Mutating a minibinder against a VapC45 PIN-like protein

The binder covers a mostly helical surface of the VapC45 PIN-like domain-containing protein from Alphaproteobacteria. Aromatic and aliphatic side chains form the middle of this patch, with arginines, an aspartate and proline-containing loops around it. All structures and binding effects described here come from computation, not measurement.

The target sequence is: MAKLTFYFDRCFGKRLPEFLERANPPFSVEHQHNKRNRFPQDMSDDAWLKICGERGWVAFTHDSKFQHLEVEALAIKQHKVAGFAIWGAQMPTWDKVCLFVRGYPKMMEIIKSEKPPYLYRLRSNARLVKVNLR

The starting binder, 89 residues long, is: AAFFDLLLRRRRRRGTNGTTTNTEDDDEADAFFDAFMDEYIRQRQQGGSTRDVIRAFRRFLRATGTGRTTRLLDAFEALAAFLQRYGKA

Backbone model:
């Protein structure tokens, strides 16, 4: 199986992606603060999602505002990104980690069976609901 | 690992201030998970029992009342299951 890379949106800071990386998971972890990438501090949603599309990275973000997800959905479609977003109000880092690890098996099923672009919402009960990208 | 000391320091800080509880509860939970990861990884590297680490930390959560929130206990169990199943990369 090809090596999988998740890119974690800046909204997670470095705490969540670094925590997951410590677990020595079966995927590579990328994020804006990874010094190897030298990403700008003010990188737009289009810019980082374009990078995800170009590099085959699976995007993981948090939709705590309805309108922002609509903008990201357009970029996901345009750049042919495989995307997942936590859906819901702000929550602490440990709670986001929980949601990610609970959803991971189902996300892997989707990643293996579907071709980008797509966007799924990860709900609080770890259910994945596909978003219409039209 | 001194994760009990971390939780006690957070509880003491909360009691001293009394006005900033939500963010500090998140810090306490983060400290717990950091301590758990440190010990889990250490035992993995030494060929020790990662299952015993999980049991010890579960017992601590249940004993201190920090496991009274369903979400915190659910998060711990989900992370532990993930580590046992996928954390060998």
């Amino acid at each position: 199986m090809a090596k999988l890379t998740f890119y974690f949106d800046r909204c997670f800071g470095k705490r969540l992606p670094e925590f997951l990386e410590r677990a020595n998971p079966p995927f590579s972890v990328e994020h804006q603060h990874n010094k190897r990438n030298r990403f700008p501090q003010d990188m737009s949603d289009d810019a980082w999602l374009k990078i995800c599309g170009e590099r085959g990275w699976v995007a993981f973000t948090h939709d705590s505002k309805f309108q922002h997800l609509e903008v990201e959905a357009l970029a996901i479609k345009q750049h042919k990104v495989a995307g997942f977003a936590i859906w819901g109000a702000q929550m602490p880092t440990w709670d986001k980690v929980c949601l990610f690890v609970r959803g991971y098996p189902k996300m892997m099923e989707i990643i293996k069976s579907e071709k980008p672009p797509y966007l799924y919402r990860l709900r609080s009960n770890a259910r994945l609901v596909k978003v219409n990208l039209r | 690992a001194a994760f009990f000391d971390l939780l006690l320091r957070r509880r003491r800080r909360r009691g001293t201030n009394g006005t900033t509880t939500n963010t500090e509860d998140d810090d306490e939970a983060d400290a717990f998970f950091d301590a758990f990861m440190d010990e889990y990884i250490r035992q993995r590297q030494q060929g020790g029992s990662t299952r015993d680490v999980i049991r010890a930390f579960r017992r601590f959560l249940r004993a201190t009342g920090t496991g009274r929130t369903t979400r915190l206990l659910d998060a711990f169990e989900a992370l532990a299951a993930f580590l046992q199943r996928y954390g060998k990369a």

Binder helix 2 lies across target R15, F19, R22, A23 and W94. Helix 4 runs from target W94 and D95 toward F27, V101 and Y104. Each mutant is made from the template, meaning the best design so far, and is compared with it.

We begin on helix 2 with D30E, and the modelled interaction gets weaker. The aspartate packs against target R15 and forms a salt bridge with it, whereas the glutamate only grazes R15, P92, T93 and W94. The charge is unchanged, so the extra methylene probably misplaces the carboxylate.

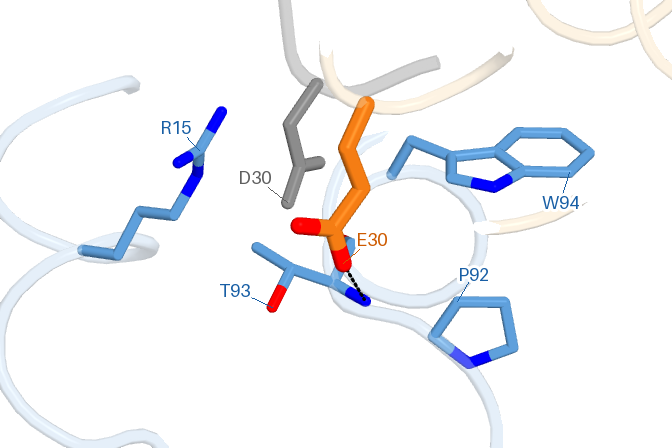
D30E near target R15, P92, T93 and W94, with the old side chain gray, the new one orange and target residues blue. Dashes in these pictures mark polar contacts in a single prediction; the text goes by what most predictions agree on, which may be fewer bonds.

M37F, further along the helix, is computed to be unfavorable. Methionine lies against target F19, R22 and A23, but phenylalanine keeps only F19 and A23. Target F19 also gains binder D34 as a neighbor and loses binder L79, suggesting that the rigid ring disturbs the surrounding packing.

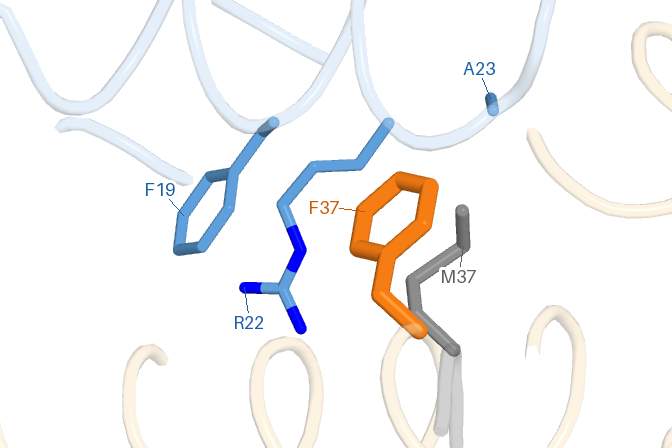
M37F with target F19, R22 and A23.

On helix 4, L79M is expected to reduce affinity. Leucine rests on target F19, and methionine keeps that contact while reaching V97 and V101. The added contacts do not explain the loss, though the compact, branched shape of leucine may fit better.

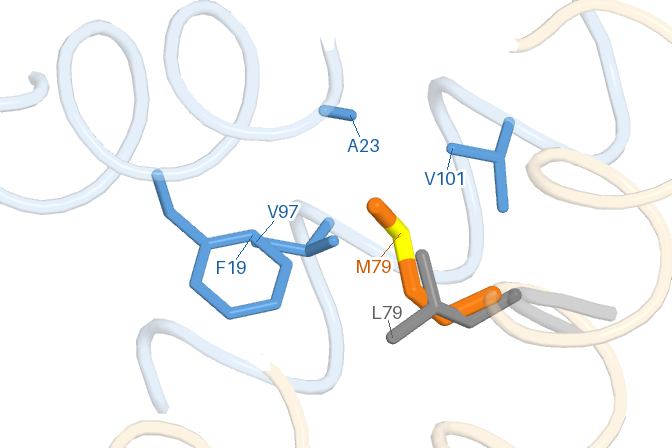
L79M with target F19, A23, V97 and V101.

With A75F, the modelled interaction gets much weaker. The alanine methyl sits against target W94 and C98, and the mutant cannot be placed on the target with confidence. The likely reason is that the surfaces approach too closely here to admit a ring.

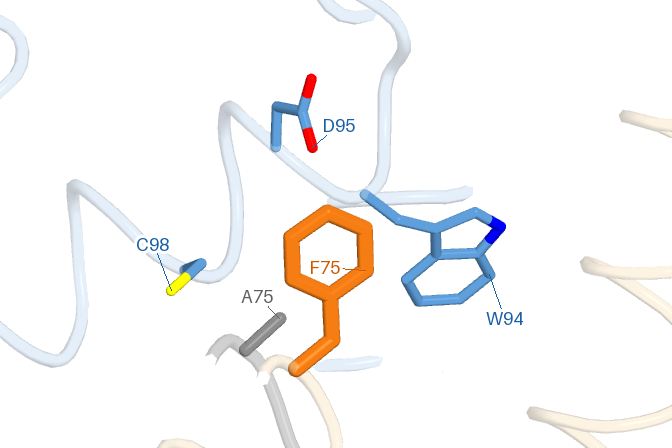
A75F with target W94, D95 and C98.

D34G, in helix 2, is computed to be unfavorable. The aspartate forms salt bridges with target R15 and R22, while glycine merely brushes F19 and R22, and binder L79 slips off target F19. Besides removing the charge, glycine may loosen the helix.

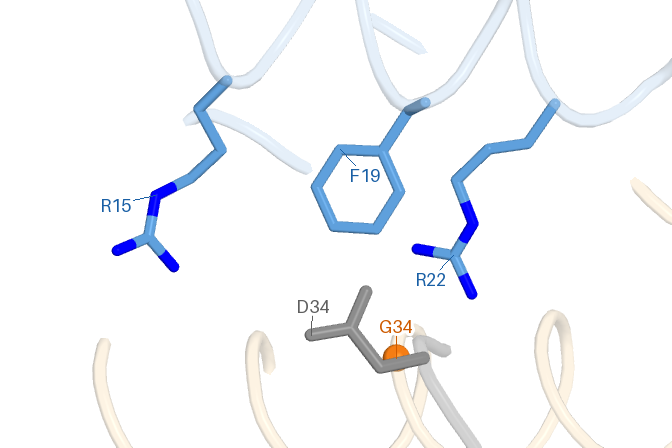
D34G with target R15, F19 and R22.

F82Y is expected to reduce affinity sharply. In the template, this helix 4 phenylalanine nestles among target F27, V101 and Y104, but with tyrosine the binding arrangement becomes uncertain. Only a hydroxyl is added, and it may point into a nonpolar recess with no hydrogen-bonding partner.

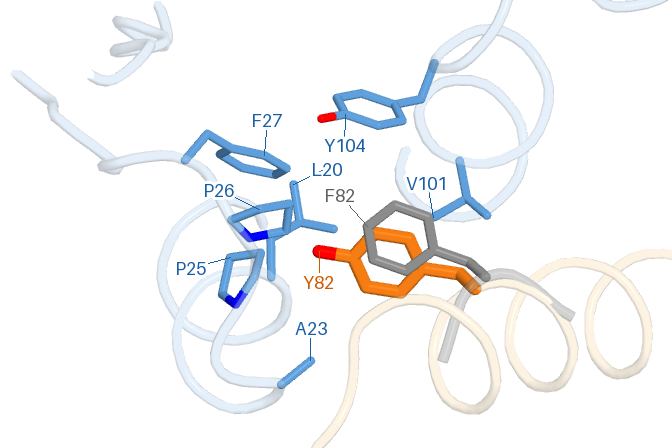
F82Y with target residues including P25, F27, V101 and Y104.

For R71N, earlier in helix 4, the computed effect is strongly unfavorable. Arginine makes a salt bridge with target D95, whereas asparagine holds no lasting contact with the target. It presumably lacks both the reach and the charge required.

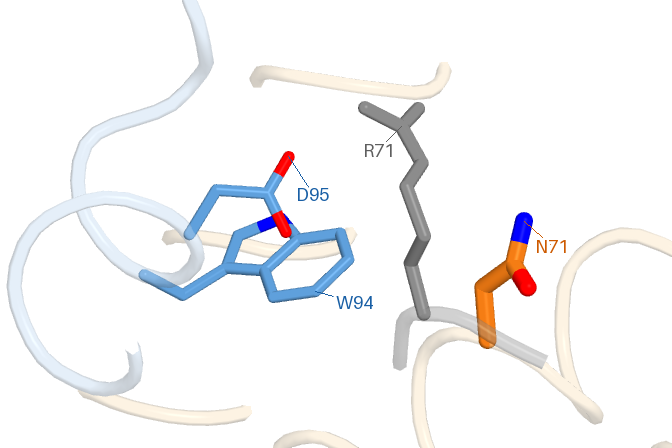
R71N with target W94 and D95.

L79Y makes the modelled interaction far weaker. In place of leucine's packing on target F19, tyrosine hydrogen-bonds to the F19 backbone and touches V97 and V101. As with methionine, reaching those valines brings no net benefit, which suggests there is little room for a longer side chain.

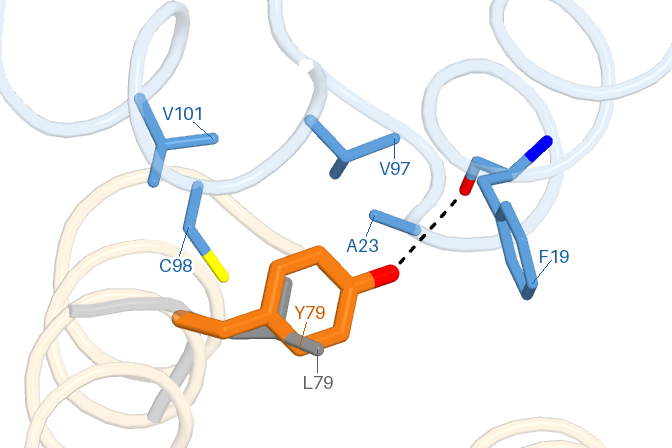
L79Y with target F19, A23, V97, C98 and V101.

D30M leaves the modelled interaction about the same. The salt bridge to target R15 disappears, but methionine lies along R15, F19, T93 and W94, and that packing apparently compensates. A negative charge is therefore not indispensable here. The template keeps its aspartate.

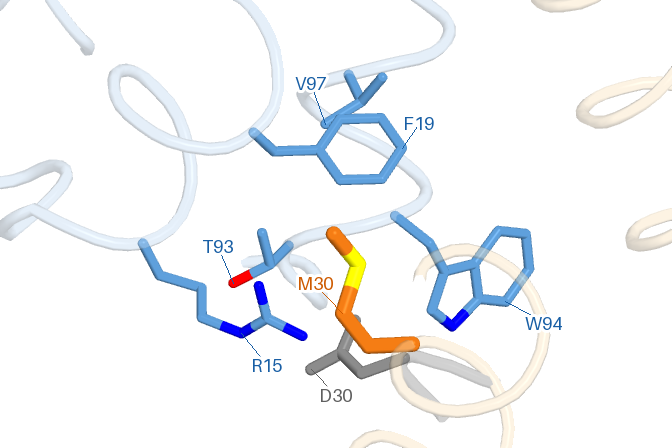
D30M with target R15, F19, T93, W94 and V97.

With M37L, the modelled interaction gets stronger. Leucine touches the same target residues as methionine, F19, R22 and A23, and binder D26 gains a hydrogen bond to target W94. A less flexible side chain may seat helix 2 better, although the contacts do not establish this. This mutant becomes the template.

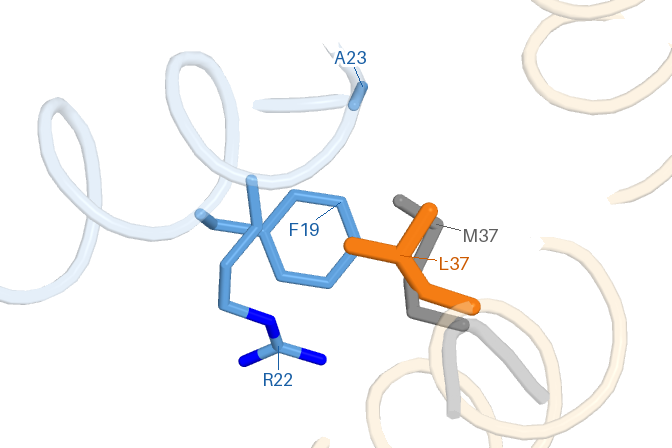
M37L with target F19, R22 and A23.

A29Q, in helix 2, is computed to be highly unfavorable. Alanine packs on target W94, which glutamine hardly touches. Binder I41 picks up target R22, but hydrogen bonds present in this template are lost, from binder D26 and D30 to target W94 and from the binder D34 backbone to target R22. The larger side chain probably displaces the helix.

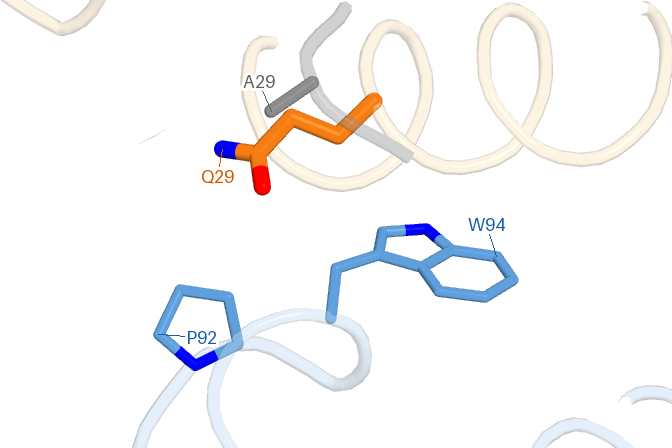
A29Q with target P92 and W94.

D30E, now in the M37L background, is expected to reduce affinity. Here the aspartate pairs with target R15, packs on W94 and hydrogen-bonds to the W94 backbone. Glutamate keeps R15 but gives up W94, and binder D26 loses its hydrogen bond to W94 too. Even with the salt bridge intact, the longer acid seems to fit less well.

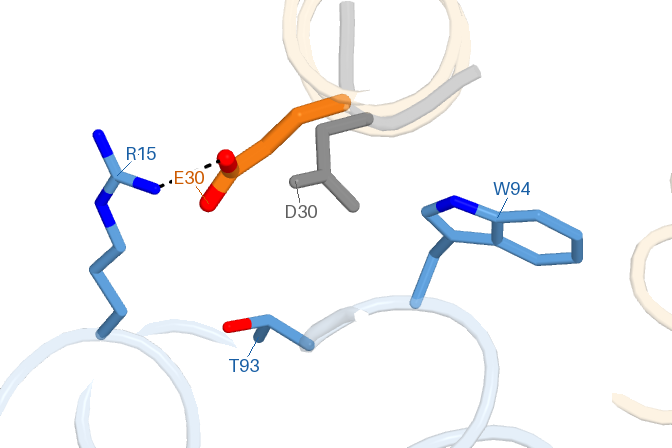
D30E with target R15, T93 and W94.

R44E, toward the far end of helix 2, greatly weakens the modelled interaction. Arginine donates a hydrogen bond to the backbone of target A23. Glutamate cannot do this and finds no stable partner. Hydrogen bonds also vanish elsewhere, between binder D26 and target W94, the binder D34 backbone and target R22, and the binder A89 backbone and target N24.

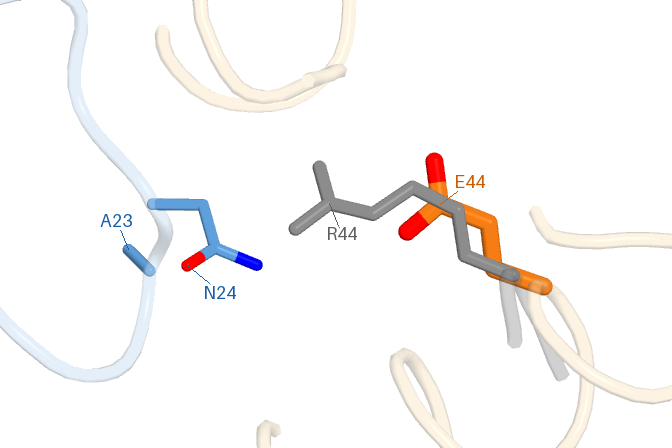
R44E with target A23 and N24.

F82W is expected to enhance affinity. In the current template, phenylalanine touches target P25, V101 and Y104, and tryptophan keeps these while adding A23 and F27. The broader ring seems to fill the recess more completely, so tyrosine's difficulty was probably its hydroxyl or shape, not bulk alone. The template now carries M37L and F82W.

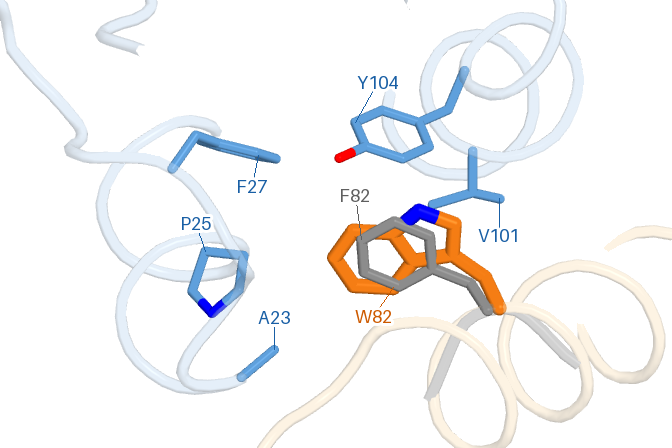
F82W with target A23, P25, F27, V101 and Y104.

On this template, A29Q makes the modelled interaction much weaker. Glutamine does pack on target W94 this time, as alanine did, and binder D27 gains a salt bridge with target R15. However, W94 loses its hydrogen bond with binder D26 and its packing with binder L72 and A75. In both backgrounds, glutamine appears to disrupt the group of residues around the tryptophan.

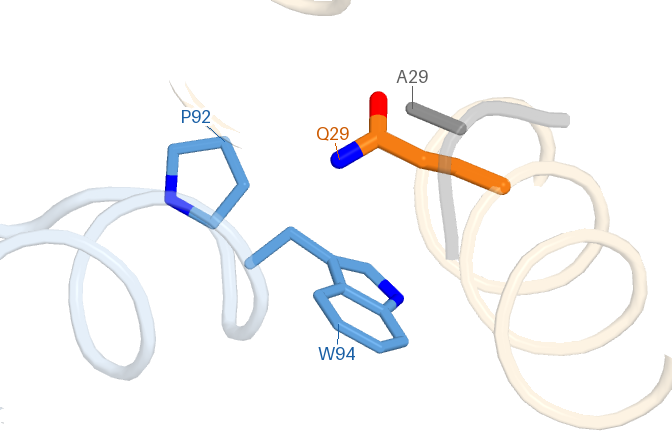
A29Q with target P92 and W94.

A large drop in affinity is expected for D38S, in helix 2. The aspartate pairs with target R22, while serine makes no persistent contact. Binder D34 also loses its salt bridge to R22, and binder D26 and A29 lose their links to target W94. Binder F33, I41 and F76 find new contacts with target T93, R22 and W94, respectively, suggesting that the binder shifts without this anchor.

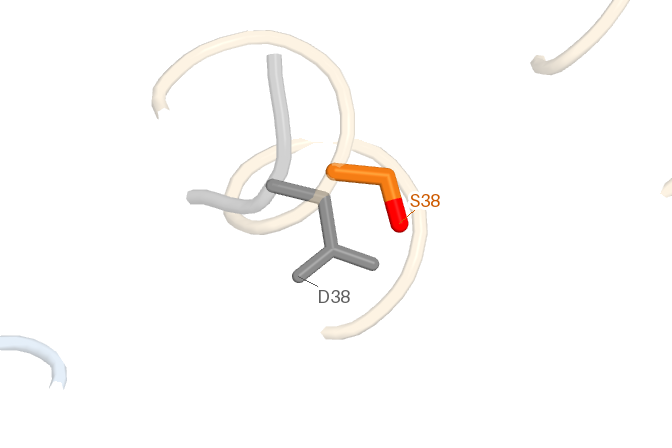
D38S, with the old binder laid onto the new pose and no target residue close enough to be drawn.

L37Q is computed to be strongly unfavorable. Leucine covers target F19, R22 and A23, whereas glutamine touches F19 and W94. Binder D30 loses its bonds to target R15 and W94, and binder D26 its bond to W94, while binder D34, I41 and R44 make new contacts. A polar amide seems poorly suited to this largely nonpolar spot.

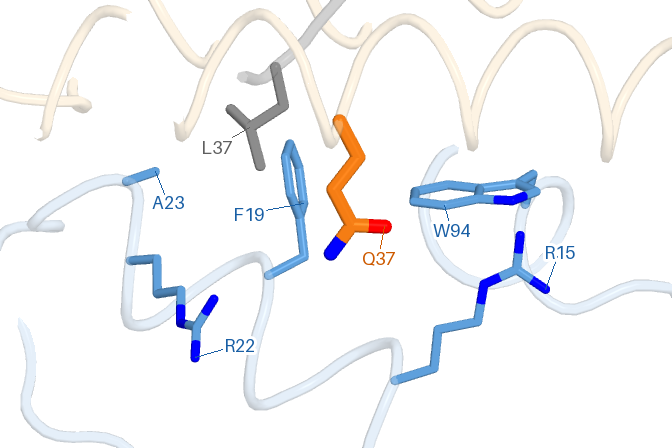
L37Q with target R15, F19, R22, A23 and W94.

When R44E is made alongside F82W, the modelled interaction gets weaker, though the penalty is less marked than before. The hydrogen bond to the target A23 backbone again goes without replacement. Binder I41 and W82 also come away from A23, and binder D26 loses its bond to target W94. The arginine may help hold neighboring side chains against the target.

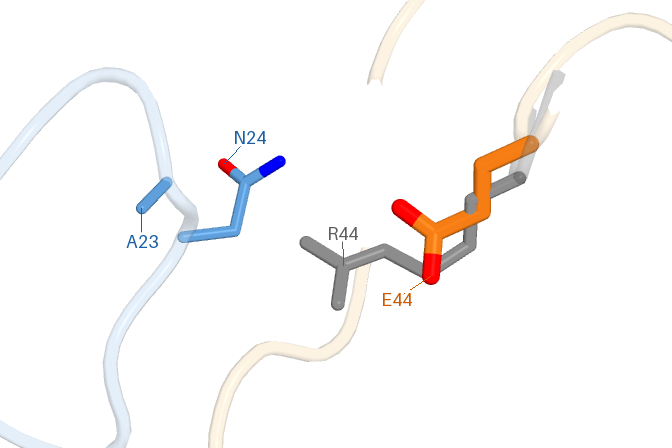
R44E with target A23 and N24.

R71T is expected to reduce affinity substantially. Threonine replaces the salt bridge to target D95 with no steady contact. Binder D26 and D30 lose their hydrogen bonds to target W94, and binder I41 leaves target A23. Together with the asparagine result, this suggests that a short, neutral side chain cannot secure this edge.

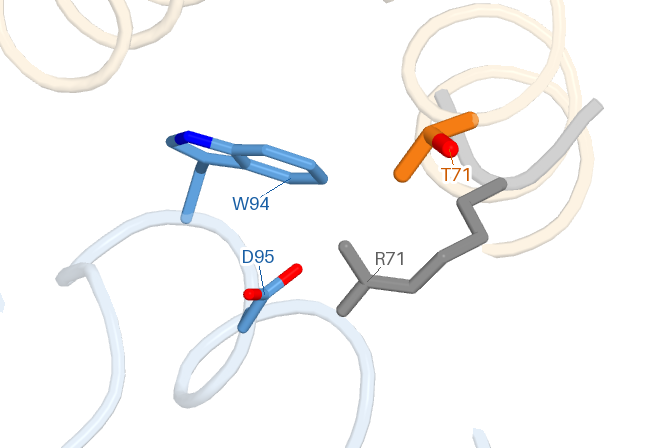
R71T with target W94 and D95.

The best design overall carries M37L and F82W. Its interface is predicted with confidence, and its modelled interaction is stronger than that of the starting binder.

Its sequence is: AAFFDLLLRRRRRRGTNGTTTNTEDDDEADAFFDAFLDEYIRQRQQGGSTRDVIRAFRRFLRATGTGRTTRLLDAFEALAAWLQRYGKA

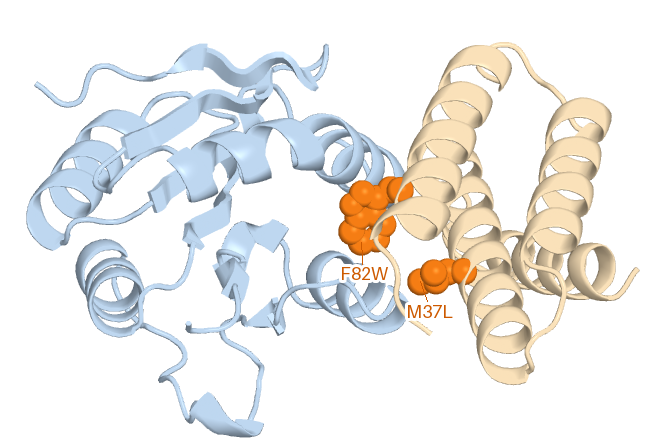
The whole final complex, with the target pale blue, the binder pale orange and the side chains that differ from the start as orange spheres.

For this target, the predictions favor closely fitted nonpolar side chains in the middle of the interface. Around target F19, that means leucine at binder positions 37 and 79, beside the unmutated F33. Methionine and aromatic replacements do less well at both positions, and glutamine does poorly at 37. Against target W94, they favor small alanines at binder 29 and 75, where glutamine and phenylalanine, respectively, are costly. The recess lined by target P25, F27, V101 and Y104 is predicted to welcome a larger ring, with tryptophan preferred at binder 82 and tyrosine to be avoided.

Around this core, the predictions favor keeping binder D34 and D38 facing target R22, binder R71 reaching target D95, and binder R44 donating to the target A23 backbone. Short neutral replacements at 34, 38 and 71 are best avoided, as is charge reversal at 44. Binder position 30, beside target R15 and W94, accepts aspartate or methionine about equally, while glutamate is computed to be unfavorable.